# Fitting a minibinder to nucleoside 2-deoxyribosyltransferase

How does a small helical protein hold on to a surface that is partly oily and partly charged? This site on nucleoside 2-deoxyribosyltransferase mixes aromatic and aliphatic side chains with arginines and exposed backbone. Covering nonpolar surface can pay, but stripping water from a charge has a cost, and every side chain needs room.

Target sequence: MRDHYQVDWAFAIKNSLDNVVQENFPQDIHRWPVLKAFDFDSYLLNDYFVVIKLKDKISGIPAGGSGRPKDIDLDNNAPNETPNIKNIDKWLDYLNAKLSTRPQDVLLIVPYKEGGKKVEEDWAIFTEEEKQLWHRQIEINIARHFYYLKGFDMKSEFFLPPGYQFLADDCKRLFDDHPDYNKNVFIMTRFVPGNKLLEDLDSEVRRVLRANDLNPIRADDKMYLRDRNLWNNVCVYMNCCKYGIAILEDRIANEFNPNVALEYGYMRALNKPVLLLADTGFRNLRADIIGTLREQFDITDINGTIDKPILKWLKELNIKK

Starting design, a 63-residue minibinder: MVEELKKKYGIKDKADKILLSLLAEMAKNPLLKQKIKNFVKELKEAGLIRENVIKVFQEFVNS

Every structure and effect here is computed by modelling and rating the interface, and none is measured. Each mutant is made from, and compared with, the current lead, meaning the best design so far.

## 1. A15L

Is binding to the target preserved in the A15L mutant?

Result: No, predicted binding is reduced. In binder helix 2, A15 nestles against the target's F256 and P258. Leucine keeps F256 but trades P258 for the target's R286, and the binder's R50 loses its backbone hydrogen bond to that arginine. The larger side chain may disturb a close fit. The starting design remains the current lead.

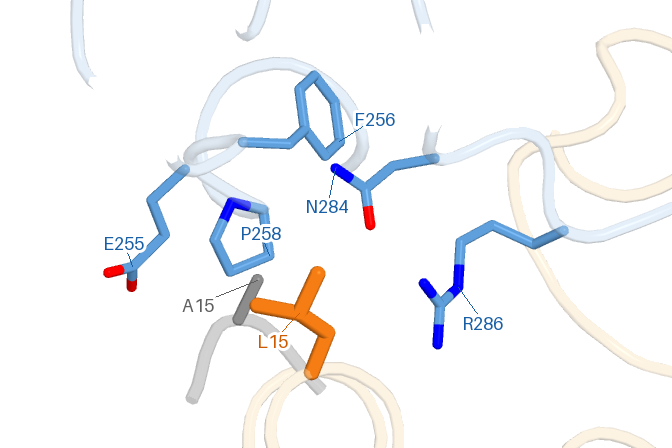
A15L beside target residues F256, P258 and R286, with the old side chain gray, the new one orange and the target's residues blue. These views use one predicted model apiece and draw its polar contacts as dashes; a bond that most other predictions lack is treated as absent in the text.

## 2. F39M

Does F39M make this design a weaker binder of the target?

Result: No, it is predicted to be a far stronger one. In binder helix 3, F39 lies against the target's L262, G265, Y266 and A269. Methionine keeps all but A269, while the binder's L19 reaches target L262 and its K35 reaches target Y266 and L270. A flexible chain plausibly lets the helices settle together where a rigid ring does not. F39M is carried forward.

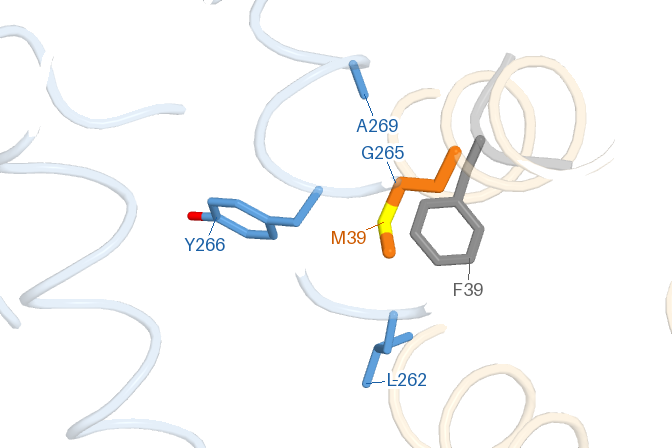
F39M with target residues L262, G265, Y266 and A269.

## 3. K35I

If K35I is made, would you call the result a stronger or weaker binder?

Result: Stronger, by prediction. Isoleucine keeps this helix 3 position against the target's Y266 and L270 and adds P161. Nearby, binder N29 gains a hydrogen bond to the backbone of target G163, and binder L31 meets target P162. This largely nonpolar patch probably suits a branched hydrocarbon better than a charged lysine. K35I joins the current lead.

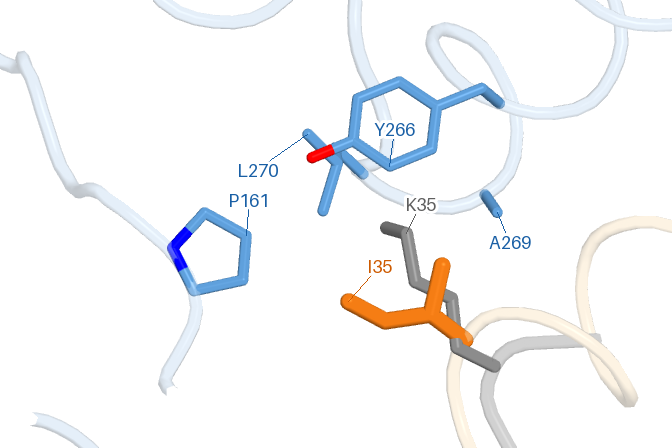
K35I with target residues P161, Y266 and L270.

## 4. R50S

Is binding preserved in the R50S mutant?

Result: Yes, essentially preserved in the model. R50, in a binder loop, rests against the target's R286, putting like charges close together. Serine removes that repulsion but also most of the contact. The effects may cancel, or both may be small. The current lead keeps R50.

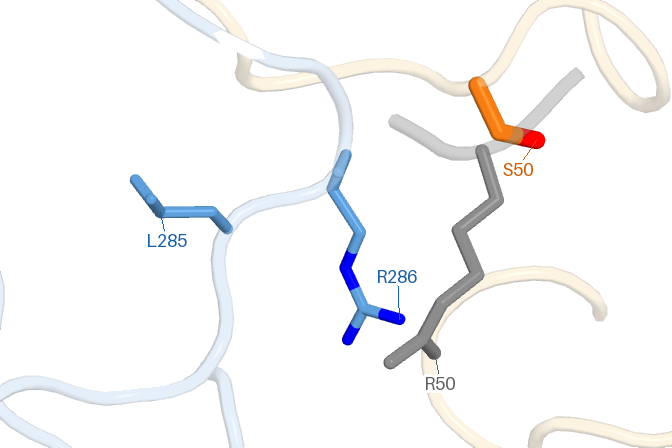
R50S with target residues L285 and R286.

## 5. R50E

Does reversing the charge, with R50E, weaken the binder?

Result: No, predicted binding is about the same. Glutamate stays in contact with the target's R286, and you might expect opposite charges to help. No salt bridge appears, however, which suggests that proximity alone is worth little here. The substitution is set aside.

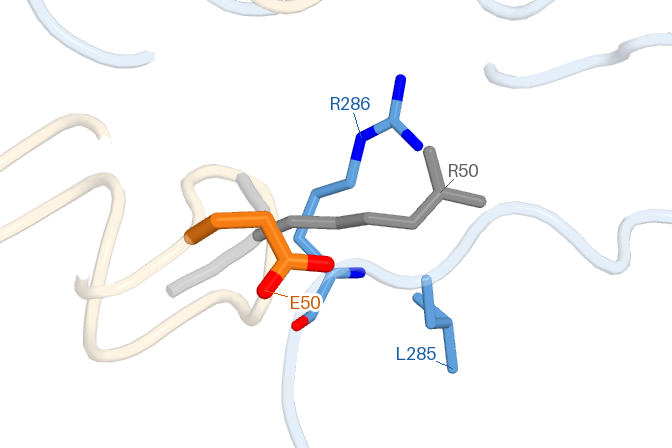
R50E with target residues L285 and R286.

## 6. M26A

With M26A, would you expect a stronger or weaker binder?

Result: Neither; computed binding is comparable. M26, in binder helix 2, touches the target's W231 and L262, whereas alanine makes no lasting contact. The hydrogen bond from binder N29 also goes, while binder L19 picks up target P258. Methionine's contacts appear dispensable, though the current lead retains it.

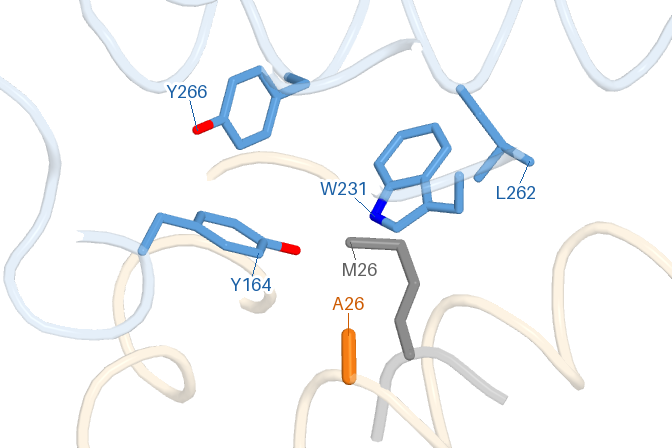
M26A with target residues Y164, W231, L262 and Y266.

## 7. R50Q

Does binding survive the R50Q substitution?

Result: Yes, it is predicted to be essentially preserved. Glutamine leans on the target's R286 as arginine does, but without a charge. Positive, negative and neutral residues fare alike, so this loop position seems indifferent to charge. The current lead stands.

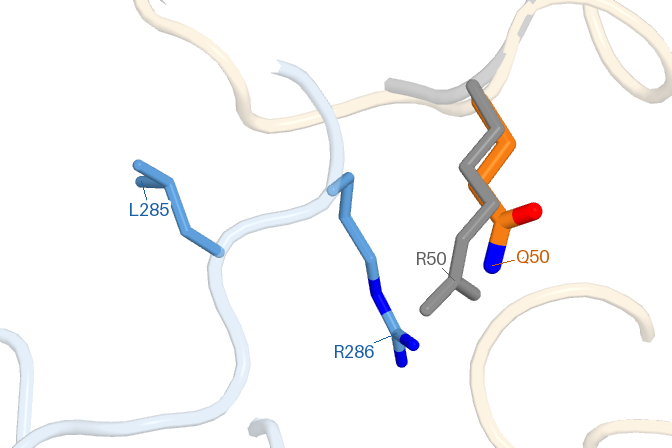
R50Q with target residues L285 and R286.

## 8. L19Y

Does L19Y make this a weaker binder?

Result: No, modelled binding is essentially unchanged. From binder helix 2, leucine touches the target's L262, and tyrosine extends that reach to F256, P258 and A261. Other contacts shift both ways: binder L22 and M39 gain target W231, but binder L23 loses target L262 and binder I35 loses target L270. The ring may simply redistribute the packing, and it is not kept.

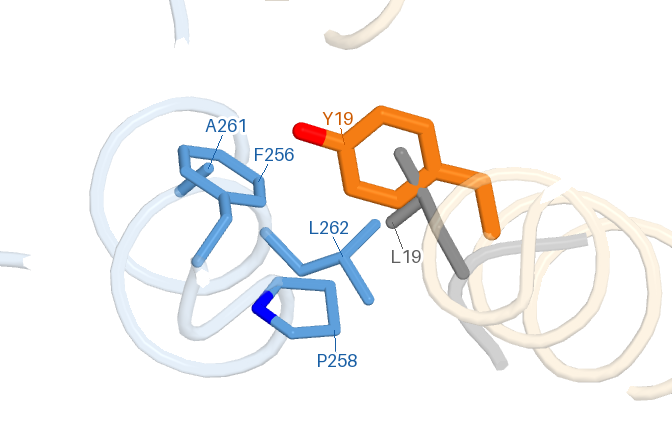
L19Y with target residues F256, P258, A261 and L262.

## 9. L31G

If L31G is made, is the binder stronger or weaker?

Result: Neither; the prediction is comparable to before. L31, in binder helix 3, covers P162 and G163 of a target loop, which glycine only grazes. Glycine also tends to destabilize helices, yet no clear penalty shows. This contact is probably peripheral. The current lead keeps L31.

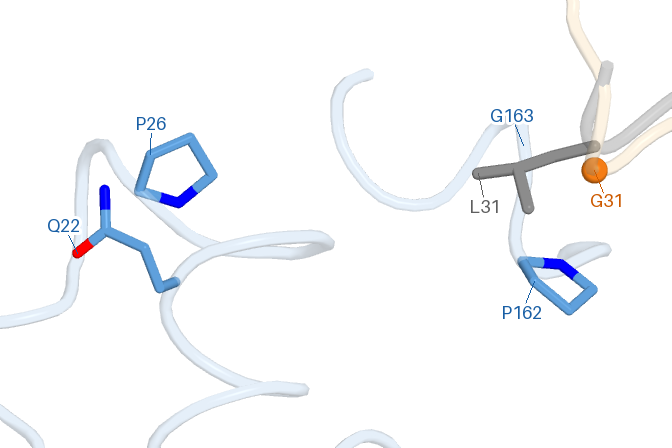
L31G with target residues Q22, P26, P162 and G163.

## 10. L23K

Is binding to the target preserved in the L23K mutant?

Result: No, predicted binding is greatly reduced. Both side chains reach from binder helix 2 to the target's L262, and the only contact lost is between binder A15 and target F256. That hardly explains so large a drop. A likely cost is placing lysine's charge against a hydrophobic residue, with no partner to replace its water. L23 stays.

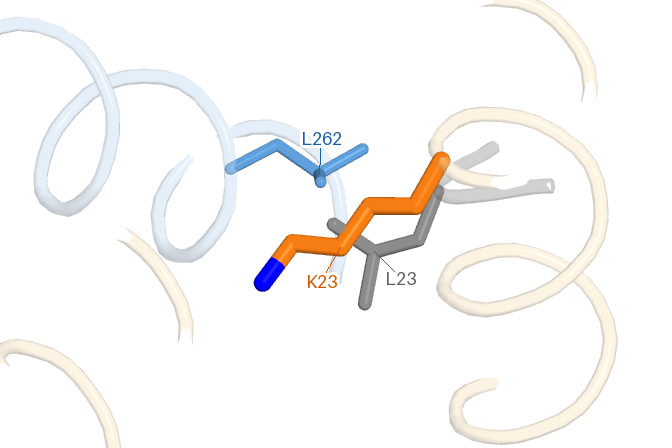
L23K with target residue L262.

## 11. M39G and R50A

Do M39G and R50A together weaken the binder?

Result: No, computed binding is about the same. In the current lead, M39 spans the target's L262, G265, Y266 and A269. Glycine merely brushes G265 and A269, and binder A50 scarcely reaches target R286. Neither substitution is tested alone, but the tolerance suggests that F39M helps more by removing the ring than by adding methionine. The pair is not adopted.

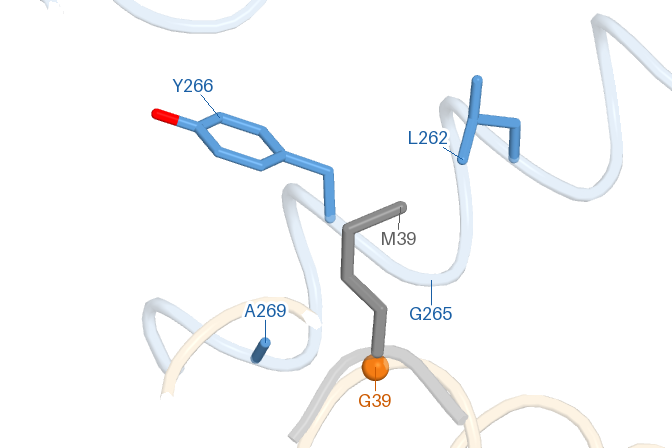
M39G with target residues L262, G265, Y266 and A269.

## 12. N29D and E42F

With both N29D and E42F, would you call the binder stronger or weaker?

Result: Neither; it is comparable in the model. In a binder loop, aspartate loses N29's hydrogen bond to the backbone of target G163. In helix 3, phenylalanine gives up E42's salt bridge with target R268 but lies against that arginine and A269. New packing may offset the polar losses, although the pair cannot separate these effects. Neither is carried forward.

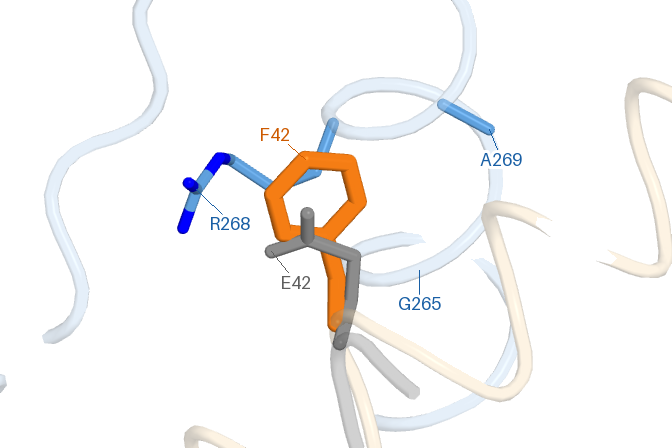
E42F with target residues G265, R268 and A269.

## 13. L22R and V56A

Is binding preserved in the mutant carrying L22R and V56A?

Result: Preserved and improved, according to the prediction. In binder helix 2, arginine keeps leucine's contact with target L262 and adds W231, while binder L19 gains target P258. Arginine can lie favorably against an aromatic ring, which offers one explanation. Position 56, in binder helix 4, has no stable target contact before or after, but could act through the fold. The credit belongs to the pair, and both enter the current lead.

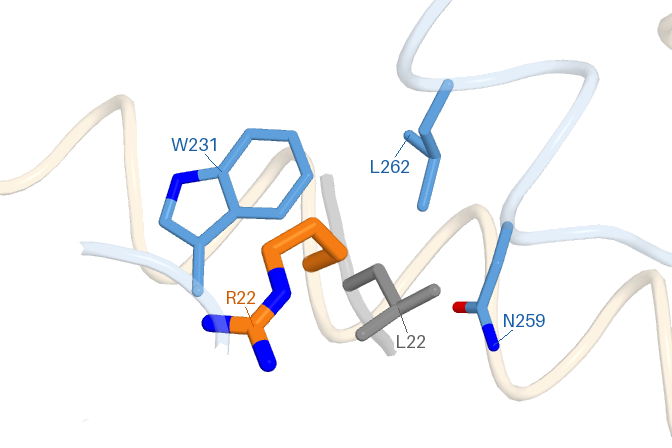
L22R with target residues W231, N259 and L262.

## 14. M39L

Does M39L make this a weaker binder of the target?

Result: No, predicted binding is essentially unchanged. Leucine holds the target's L262, G265 and Y266 but not A269, fitting the idea that this position accepts various side chains smaller than phenylalanine. Binder R22 also loses target W231 without evident cost, a reason for caution about that contact's importance. M39 stays.

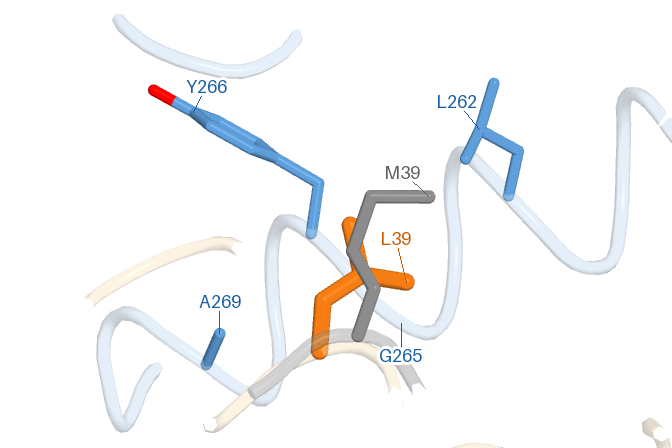
M39L with target residues L262, G265, Y266 and A269.

## 15. E42I

If E42I is made, would you expect stronger or weaker binding?

Result: Neither; modelled binding is comparable. Isoleucine forfeits the salt bridge to the target's R268 while touching Y264, R268 and A269. Binder E45 gains backbone hydrogen bonds with target I290 and G291. Again the salt bridge looks replaceable by other contacts, and the current lead is unchanged.

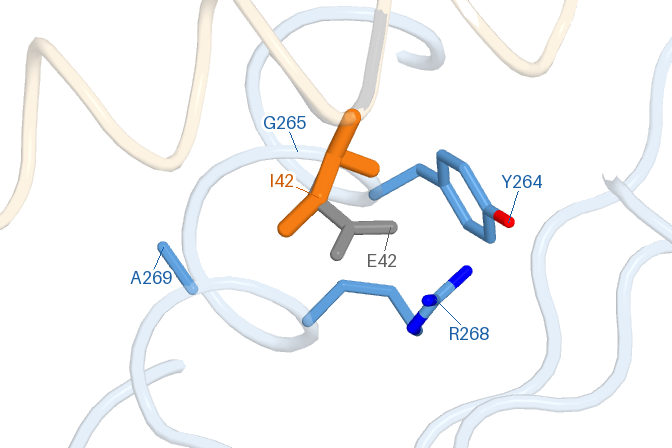
E42I, with the old binder laid onto the new pose, beside target residues Y264, R268 and A269.

## 16. L43I

Is binding preserved in the L43I mutant?

Result: Yes, essentially preserved in the prediction. L43, in binder helix 3, sits over the target's A261 and G265, and isoleucine adds L262. Elsewhere, contacts slip, including binder A15 with target F256 and binder L48 with target Y264. Moving the branch point seems an even trade, so L43 is retained.

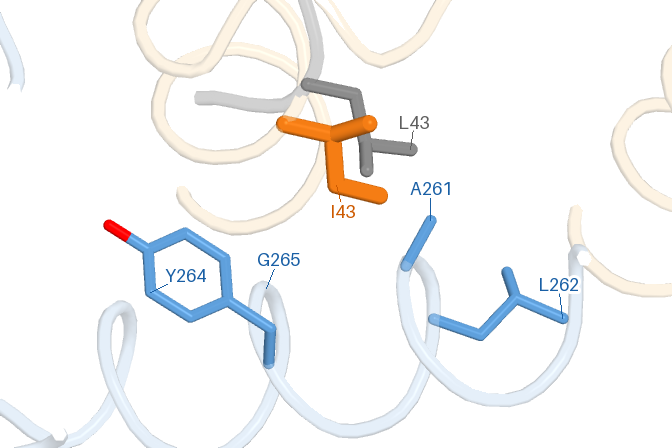
L43I with target residues A261, L262, Y264 and G265.

## What does this target want?

The best design carries L22R, K35I, F39M and V56A. It is predicted to bind far better than the start, and its interface is modelled with confidence.

Final sequence: MVEELKKKYGIKDKADKILLSRLAEMAKNPLLKQIIKNMVKELKEAGLIRENVIKAFQEFVNS

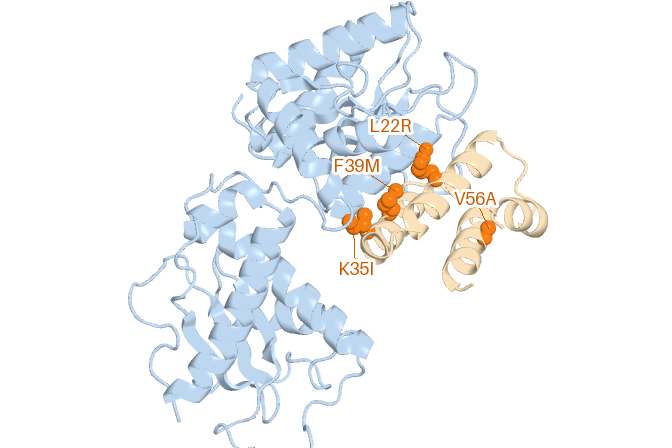
The final complex, with the target pale blue, the binder pale orange and the side chains that differ from the start as orange spheres.

The predictions favor a largely nonpolar face on binder helices 2 and 3, laid against the target's helical surface from P258 to L270. On the binder, they prefer a small alanine at 15, leucine over lysine at 23, and isoleucine over lysine at 35. Position 39 does well with methionine or leucine. Arginine at 22 and alanine at 56 are favored together.

Binder D13 and D16 form salt bridges with target R286, binder G47 hydrogen-bonds to the target backbone, and binder L48 sits among the target's L248, F256, A261 and Y264. These look like anchors, but no mutant tests them. Binder positions 19, 26, 29, 31, 42, 43 and 50 tolerate the substitutions tried, without clear gain.

What the predictions disfavor is extra bulk at binder position 15, a phenyl ring at 39, and lysine against the target's hydrophobic surface at 35 or, especially, 23.